Nanobody changes against acyl carrier protein

The target is acyl carrier protein from Pseudomonadota: MQRESIVKVVGAVIGKVVSRDIGDASENTALFDDINLDSTSILEVLLGLEDEFRIEIDPDDLDMDSFRTIGSLADYVEARRPLSLGGE

The starting nanobody, numbered sequentially along its chain: QVQLVESGGGVVQAGGSLRLSCAASGSIRSIFMMAWYRQAPGNVRRLVAAIWSSGDGTNYEDSVRGRFTISRDNAENTVSLQMNSLKPEDTAIYYCNVIYVARGRRRYELSWGQGTQVTVSS

Modelled complex:
């Protein structure tokens, strides 16, 4: 999957969680300062990302730098997404 | 499955200080974030402060920045909120919140404390 597609899916997950149109958001959009994401919304975003990308997010591997922007969150997902999903 | 116990609330004069504490117990493999929320009567519950698992990042509501300090004790799975220069508008029920992964699980879960009342009189 191309990075641009990952960025779009991350944005869609966040938009669904915050229940608003963030269609003018870019990968440089700040999650806390621009979107005002709070800790309960963080959980919903994490669960949505695990479901959409079929990944397992390690809490010890995830930090505030990963949650700076849509782009940094997309980078985190991209680095952990397996090449092949499912049974093989 | 995780239990949260808040303490430290009470009644204080405007300008005073309080320190809230919250201990997380239970079958915890790892903690991602611990946070404090508050809810004044007739209002929604809102984030006050959050701290990441490593303690390398914090986030504060604008109205408390510079007055409140969140900290955590990794060995005790305890989060604290030092509240200085308290104002009547800080009056609320304060709730502890944790995002964690339970032992034997692979997904994040969320748990809330029962809340502790903070009342600031003028």
């Amino acid at each position: 999957m191309q990075r641009e597609s990952i960025v779009k899916v991350v944005g869609a997950v966040i938009g669904k969680v915050v229940s608003r149109d963030i269609g003018d958001a870019s990968e440089n959009t700040a999650l806390f300062d621009d979107i005002n994401l709070d800790s309960t919304s963080i959980l919903e975003v994490l669960l949505g990302l695990e479901d959409e990308f079929r990944i397992e997010i390690d809490p010890d591997d995830l930090d505030m730098d990963s949650f700076r922007t849509i782009g940094s969150l997309a980078d985190y997902v991209e680095a952990r997404r397996p090449l092949s999903l499912g049974g093989e | 499955q995780v239990q949260l116990v808040e303490s430290g609330g009470g009644v204080v004069q405007a300008g005073g200080s309080l320190r809230l504490s919250c201990a997380a117990s239970g079958s915890i493999r790892s903690i991602f974030m611990m946070a404090w929320y508050r809810q004044a009567p007739g209002n929604v519950r809102r984030l006050v402060a959050a701290i990441w698992s490593s303690g390398d990042g914090t986030n504060y509501e604008d109205s408390v920045r510079g007055r409140f300090t969140i900290s955590r004790d990794n060995a005790e799975n305890t989060v604290s909120l030092q509240m200085n220069s308290l104002k009547p508008e800080d009056t609320a029920i304060y709730y502890c919140n944790v995002i964690y992964v339970a032992r034997g699980r692979r997904r994040y879960e969320l748990s809330w404390g029962q809340g502790t009342q903070v009342t600031v009189s003028s």

All structures and outcomes described here are computed predictions, plausible but untested by experiment.

Q: What does Trp52→Tyr/Tyr108→Met do to the starting nanobody?

A: Predicted binding is about the same, so neither change is kept. In CDR2, Tyr52 retains the target's Phe32 and Met64, trading Asp63 and Phe67 for Ile42. In CDR3, Met108 keeps the target's Leu46 and Pro59 but loses Leu43. Both replacements can still cover hydrophobic surface, which may explain the tie.

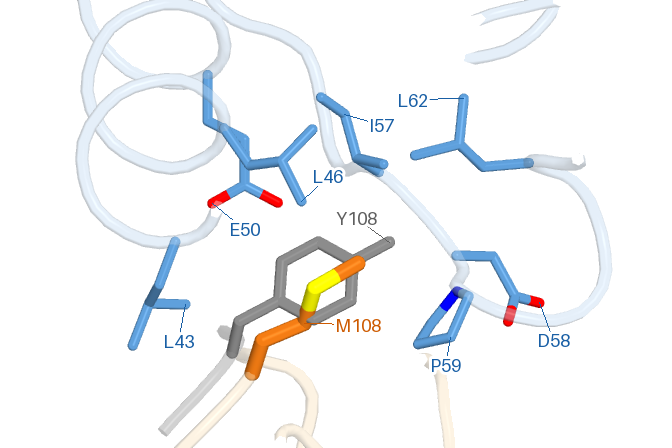
Tyr108→Met near the target's Leu43, Leu46 and Pro59, with the old side chain gray, the new one orange and target residues blue. Here and below, any dashes link polar atoms that lie close in one sampled model; a bond that most other predictions lack is treated as absent in the text.

Q: How does Ile99→Trp/Leu110→Met fare?

A: This mutant is a poorer predicted binder and is dropped. In CDR3, Ile99 lay against the target's Ser39 and Ile42, and Leu110 against Thr40 and Leu43. The mutant cannot be placed reliably. Tryptophan may be too bulky here, though either change could be responsible.

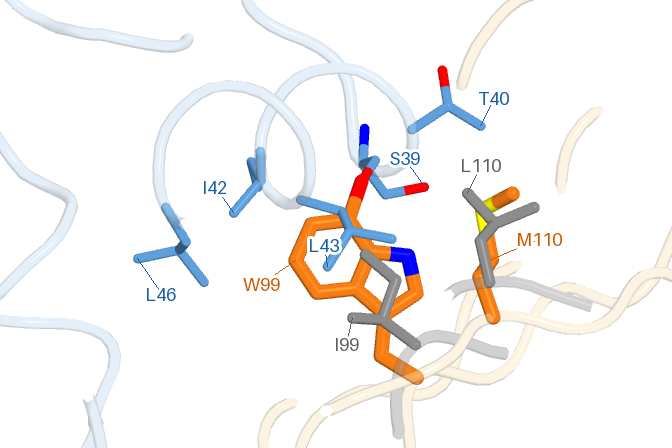
Ile99→Trp/Leu110→Met beside the target's Ser39, Thr40, Ile42 and Leu43.

Q: What about Ile99→Ser/Arg106→His?

A: A weaker binder is expected, with no dependable pose, so the starting design stays. Small, polar serine would give up much of isoleucine's hydrophobic contact with the target's Ile42. Arg106, also in CDR3, had no consistent partner, but its replacement may still matter.

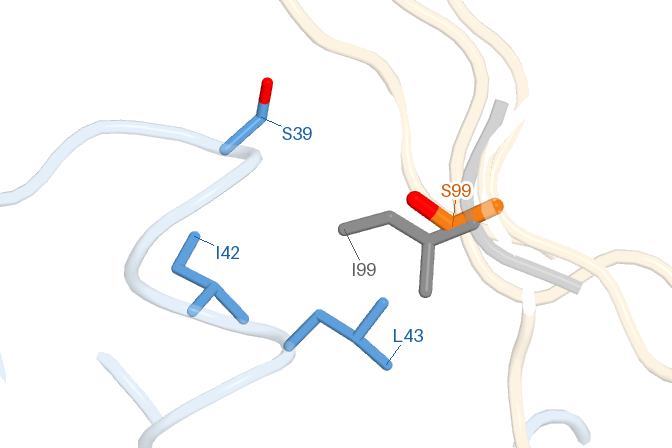
Ile99→Ser beside the target's Ser39, Ile42 and Leu43.

Q: What follows from Ser30→Lys/Tyr108→Pro?

A: The mutant is a better predicted binder and becomes the best design so far. In CDR1, Ser30 only grazed the target's Asp60, whereas Lys30 rests on Pro59. Pro108 keeps only Leu43 of tyrosine's partners. The binder's Phe32 gains the target's Ile57 and Pro59, and Trp52 gains Ile42, while Ile99 loses Ser39. Proline may stiffen CDR3, and lysine suits an acidic neighborhood, but their contributions cannot be separated.

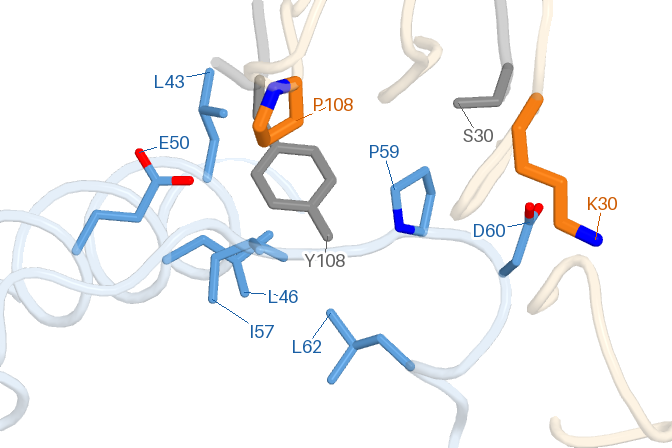
Ser30→Lys/Tyr108→Pro with the target's Leu43, Leu46, Pro59 and Asp60.

Q: Where does Asn59→Met/Arg107→Trp lead?

A: Expected binding is essentially unchanged, and the pair is left behind. Met59 in CDR2 adds the target's Met64 to an existing contact with its Phe32. In CDR3, Arg107 touched the target's Leu47 and formed salt bridges with Glu50 and Asp51. Trp107 instead spreads over Leu46, Leu47, Glu50 and Pro59. Added packing may just offset the lost charge pairing.

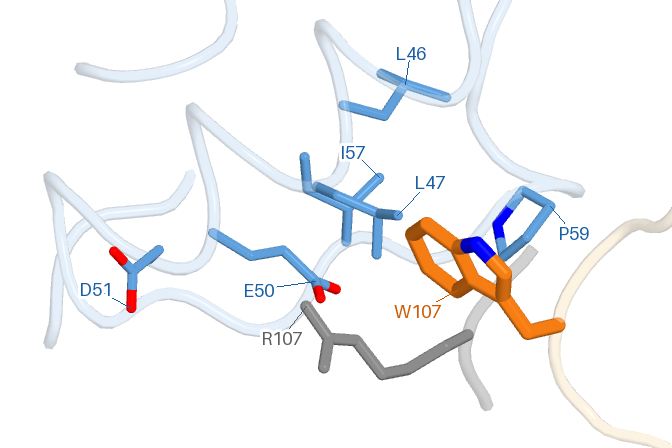
Arg107→Trp among the target's Leu46, Leu47, Glu50, Asp51 and Pro59.

Q: What is the effect of Met33→Ile/Ile99→Leu?

A: This is expected to be a stronger binder, and both changes are carried forward. Position 33 in CDR1 still touches the target's Ser39, while position 99 keeps Leu43 and loses Ile42. The benefit may come indirectly: Lys30 now hydrogen bonds to the target's Pro59 backbone, framework Tyr37 hydrogen bonds to Asp38, and Leu110 reaches Ser39. Arg107 loses its salt bridge to the target's Asp51.

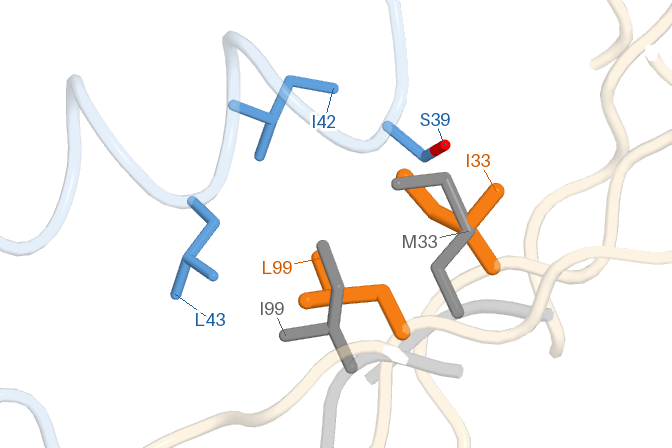
Met33→Ile/Ile99→Leu near the target's Ser39, Ile42 and Leu43.

Q: How does Arg107→Lys/Leu110→Gly compare?

A: It is a far poorer predicted binder, lacks a trustworthy pose and is discarded. Arg107 touched the target's Leu47, and Leu110 covered Ser39, Thr40 and Leu43. Lysine preserves the charge while glycine removes a whole side chain, making position 110 the likelier cause.

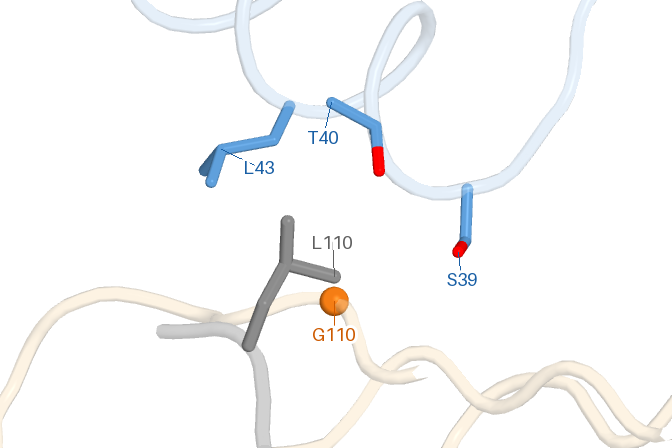
Leu110→Gly opposite the target's Ser39, Thr40 and Leu43.

Q: What does Gly57→Leu do on its own?

A: It gives a much better predicted binder, now the best design so far. This CDR2 glycine brushed the target's Met64, and leucine only brushes Asp65, so direct contact explains little. Nearby, the binder's Phe32 and Ile33 gain the target's Met64, and Trp52 gains Asp65 while losing Phe67. Replacing flexible glycine may settle CDR2 against this part of the target.

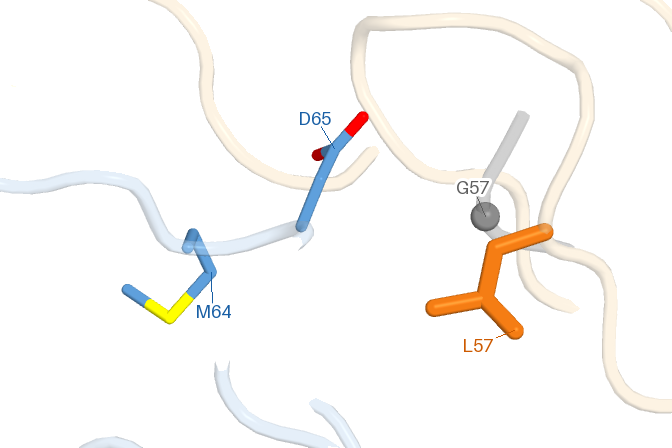
Gly57→Leu near the target's Met64 and Asp65.

Q: What happens with Arg29→Asp/Leu99→Ile?

A: A stronger binder is expected, and both changes are kept. Position 29 in CDR1 does not explain this: arginine touched the target's Pro59 and formed a salt bridge with Asp60, whereas aspartate puts like charges together. Position 99 stays on the target's Leu43. Tyr37 trades its hydrogen bond to the target's Asp38 for bonds to Thr40's backbone and side chain, while Ile33 loosens from Ser39 and Met64. Branched isoleucine may favor this seating, though neither change is isolated.

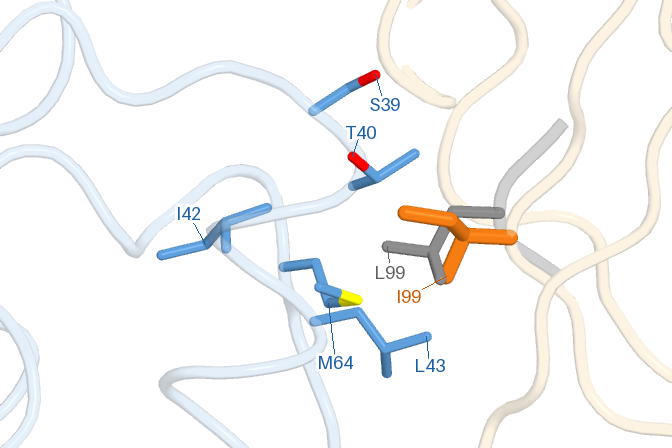
Leu99→Ile near the target's Ser39, Thr40, Ile42 and Leu43.

Q: What does the single change Ile33→Leu bring?

A: The mutant is expected to be a much weaker binder, with no reliable pose, so Ile33 stays. Isoleucine made only glancing contact with the target's Ser39, Ile42 and Met64. Since leucine is the same size, shape probably matters, perhaps in supporting neighboring binder residues.

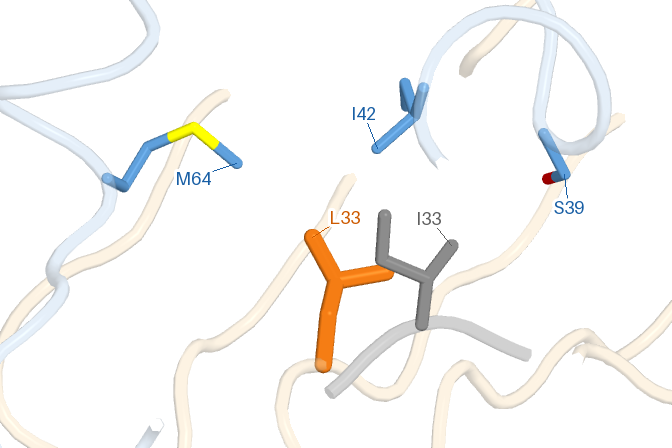
Ile33→Leu facing the target's Ser39, Ile42 and Met64.

Q: And Pro108→Tyr?

A: The result is a far poorer predicted binder, and proline is retained. Pro108 sat on the target's Leu43 and Ile57, while tyrosine touches Leu43 and Pro59. Despite some gains elsewhere, Tyr37 loses its packing on the target's Asp38 and its hydrogen bond to the Ser39 backbone. The starting residue apparently no longer suits the way the binder sits.

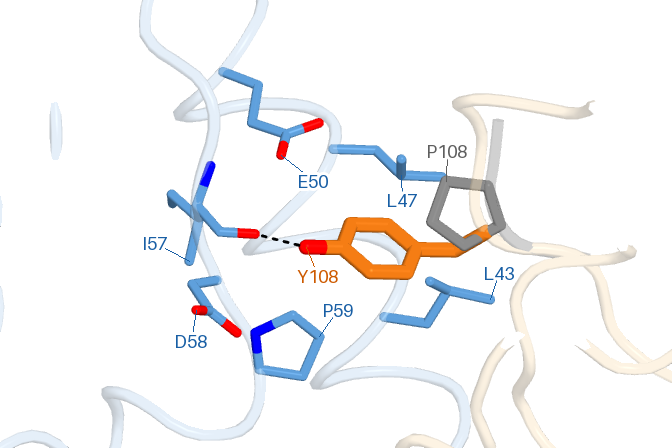
Pro108→Tyr near the target's Leu43, Ile57 and Pro59, with the old binder laid onto the new pose.

Q: How does Lys30→Arg/Arg106→Trp turn out?

A: A much weaker binder is expected, its placement is uncertain, and it is set aside. Lys30 hydrogen bonded to the target's Pro59 backbone and paired with Asp60. Arg106 hydrogen bonded to the target's Ile57 backbone and leaned on Pro59. Both changes could disturb the hold on this acidic loop, and tryptophan also removes a positive charge.

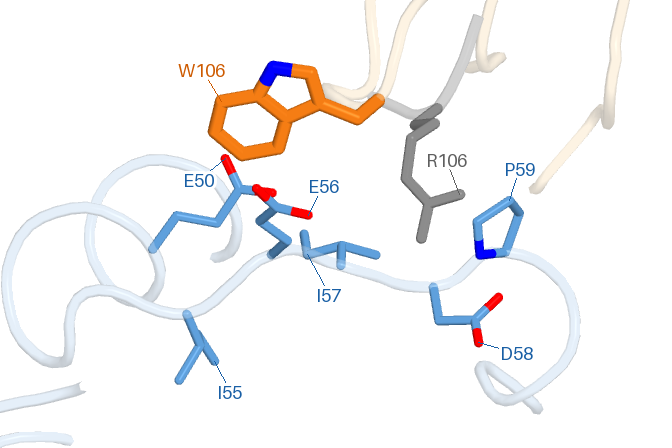
Arg106→Trp beside the target's Ile57, Asp58 and Pro59.

Q: What comes of Leu57→Gly/Pro108→Phe?

A: This is a much poorer predicted binder and is not kept. The binder's Leu57 had come to rest on the target's Asp65 and Arg68, while glycine merely skims Met64. Phe108 exchanges the target's Leu43 and Ile57 for Leu46. The binder shifts, and both Trp52's packing and Ser53's backbone hydrogen bond with the target's Asp65 disappear. The single changes at these positions suggest that both contribute.

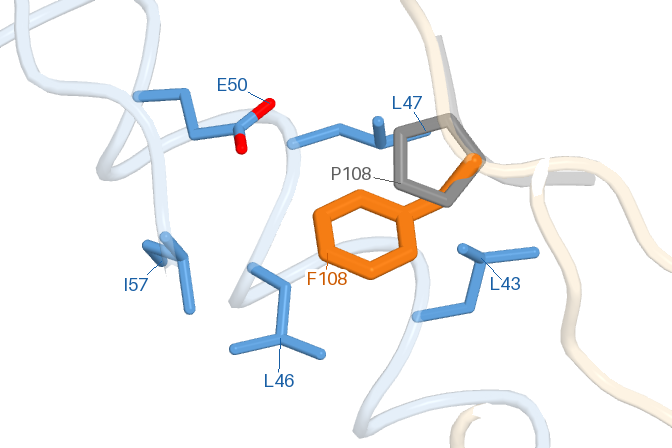
Pro108→Phe near the target's Leu43, Leu46 and Ile57, with the old binder laid onto the new pose.

Q: What does Ile99→Leu/Arg107→Phe do?

A: It is expected to be a far weaker binder, so neither change survives. Arg107 scarcely reached the target's Leu47, whereas phenylalanine covers Leu43, Leu46, Leu47, Glu50 and Ile57. Leu99 adds the target's Ile42 to Leu43. Yet Tyr37 loses its hydrogen bonds to the target's Thr40, and the binder's Phe32 leaves Met64. The wider hydrophobic contact apparently cannot compensate.

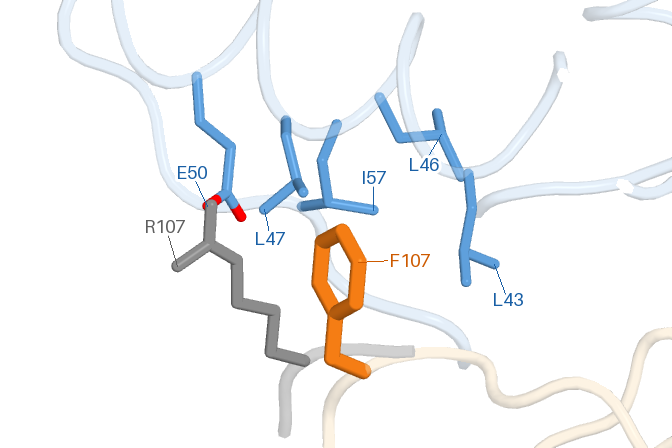
Arg107→Phe against the target's Leu43, Leu46, Leu47, Glu50 and Ile57.

Q: How does Trp52→Gly/Leu110→Asp fare?

A: A far poorer predicted binder results, with no credible pose, and it is dropped. Trp52 lay on the target's Phe32 and Asp65, and Leu110 on Thr40 and Leu43. Glycine removes an aromatic surface and aspartate brings charge to a hydrophobic contact, so either could be damaging.

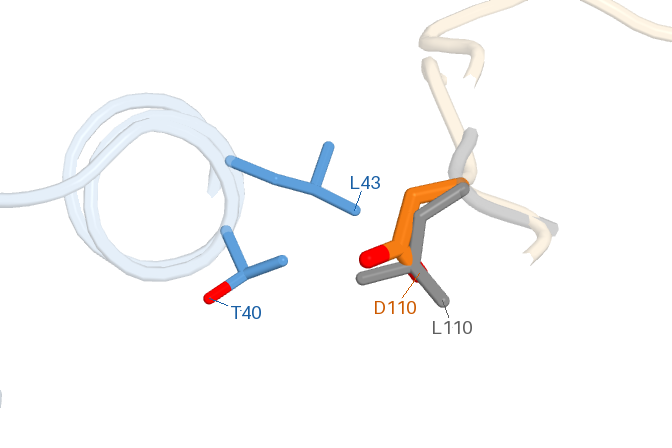
Leu110→Asp facing the target's Thr40 and Leu43.

Q: What about Lys30→Arg/Leu57→Tyr?

A: This mutant is expected to be a much weaker binder, cannot be positioned with confidence and is discarded. Arginine may not reproduce lysine's bonds to the target's Pro59 and Asp60, and tyrosine may crowd Asp65 and Arg68 where leucine fitted. Both mutants carrying Arg30 fare badly, but each includes another change.

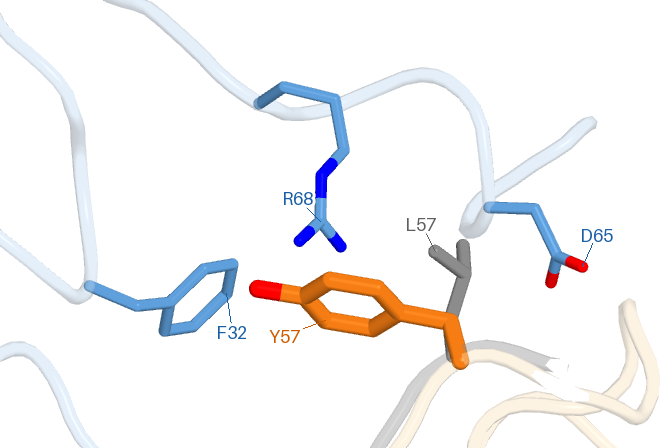
Leu57→Tyr near the target's Phe32, Asp65 and Arg68, with the mutant laid onto the earlier design's pose.

Q: What is the effect of Ala50→Thr/Arg105→Lys?

A: It is a much poorer predicted binder, and the best design so far stands. Position 50 in CDR2 hardly touches the target's Ser39 before or after, and position 105 in CDR3 loses a faint contact with Pro59. The binder's Phe32 also loses the target's Met64, and Tyr37 loses Asp38, but the contacts do not clearly explain so large a drop.

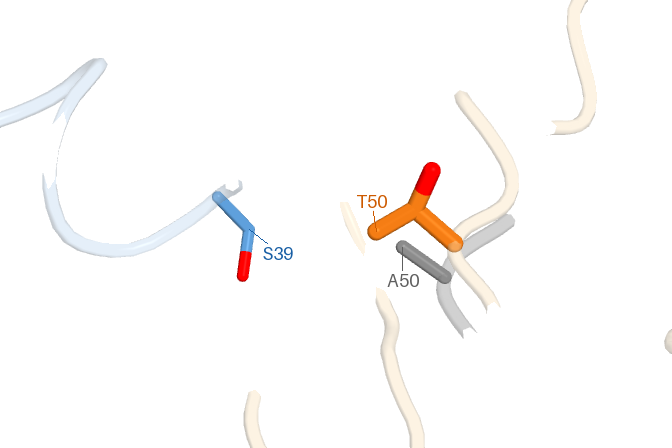
Ala50→Thr near the target's Ser39.

Q: Where does Ala35→Gln/Ile99→Phe lead?

A: A far weaker binder is expected, without a convincing pose, so both changes are dropped. Ala35 in CDR1 lay just within reach of the target's Ser39, and Ile99 rested on Leu43. Both replacements add bulk near the start of this target helix, where there may be little room.

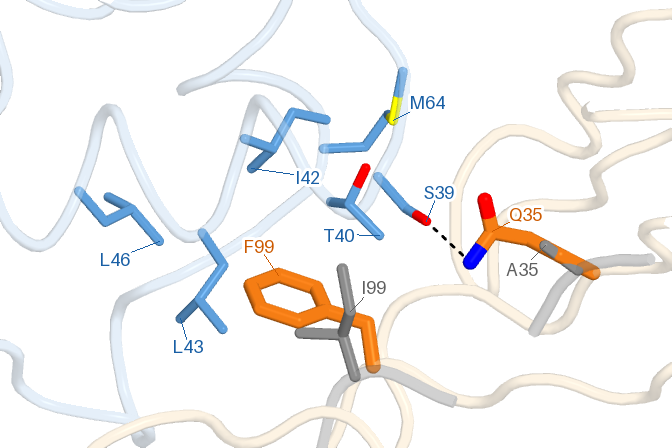
Ala35→Gln/Ile99→Phe near the target's Ser39, Thr40, Ile42 and Leu43.

Q: What happens with Ile99→Leu/Pro108→Leu?

A: The mutant is a far poorer predicted binder and is not adopted. Leu99 adds the target's Ile42, but Leu108 swaps proline's packing on Leu43 and Ile57 for light contact with Leu43, Leu46, Pro59 and Leu62. The binder moves, and Tyr37 again loses its bonds to the target's Thr40. That loss accompanies both returns to Leu99, hinting that isoleucine helps preserve them.

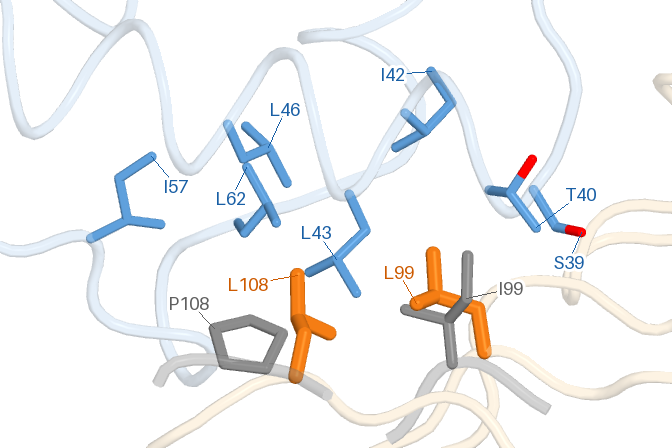
Ile99→Leu/Pro108→Leu among the target's Ile42, Leu43, Leu46, Ile57 and Leu62.

The best design overall carries Arg29→Asp/Ser30→Lys/Met33→Ile/Gly57→Leu/Tyr108→Pro and is a far better predicted binder than the start, with a confidently modelled interface.

Its sequence is: QVQLVESGGGVVQAGGSLRLSCAASGSIDKIFIMAWYRQAPGNVRRLVAAIWSSGDLTNYEDSVRGRFTISRDNAENTVSLQMNSLKPEDTAIYYCNVIYVARGRRRPELSWGQGTQVTVSS

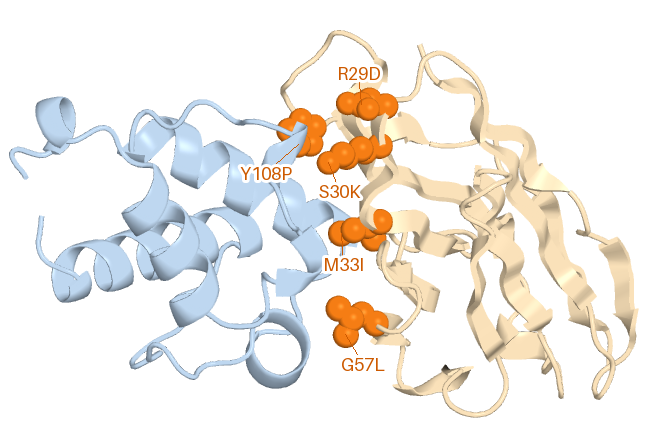
The final complex, with the target pale blue, the binder pale orange and side chains that differ from the start as orange spheres.

Q: What does this target want from a binder?

A: Around the target's Ser39, Thr40 and Leu43, the predictions favor hydrogen bonds from binder Tyr37, compact aliphatic packing from Ile99 and Leu110, and proline at 108, with framework Trp112 also covering Thr40. Along the target's loop from Ile57 to Asp60, they favor the positive, hydrogen-bonding Lys30 and Arg106, with Val101 against Pro59.

The target's Leu62 and Met64 take the binder's aromatic Phe32. The target's Asp65 receives hydrogen bonds from Ser53 and Ser54 and packing from Trp52 and Leu57, which also reaches Arg68.

Single changes give the firmest guidance: the predictions favor leucine over glycine at binder position 57, isoleucine over leucine at 33, and proline over tyrosine at 108. Paired changes argue more tentatively against aromatic or small polar residues at 99, glycine or aspartate at 110, and arginine at 30. Extra hydrophobic contact is not favored when it comes at the expense of Tyr37's hydrogen bonds.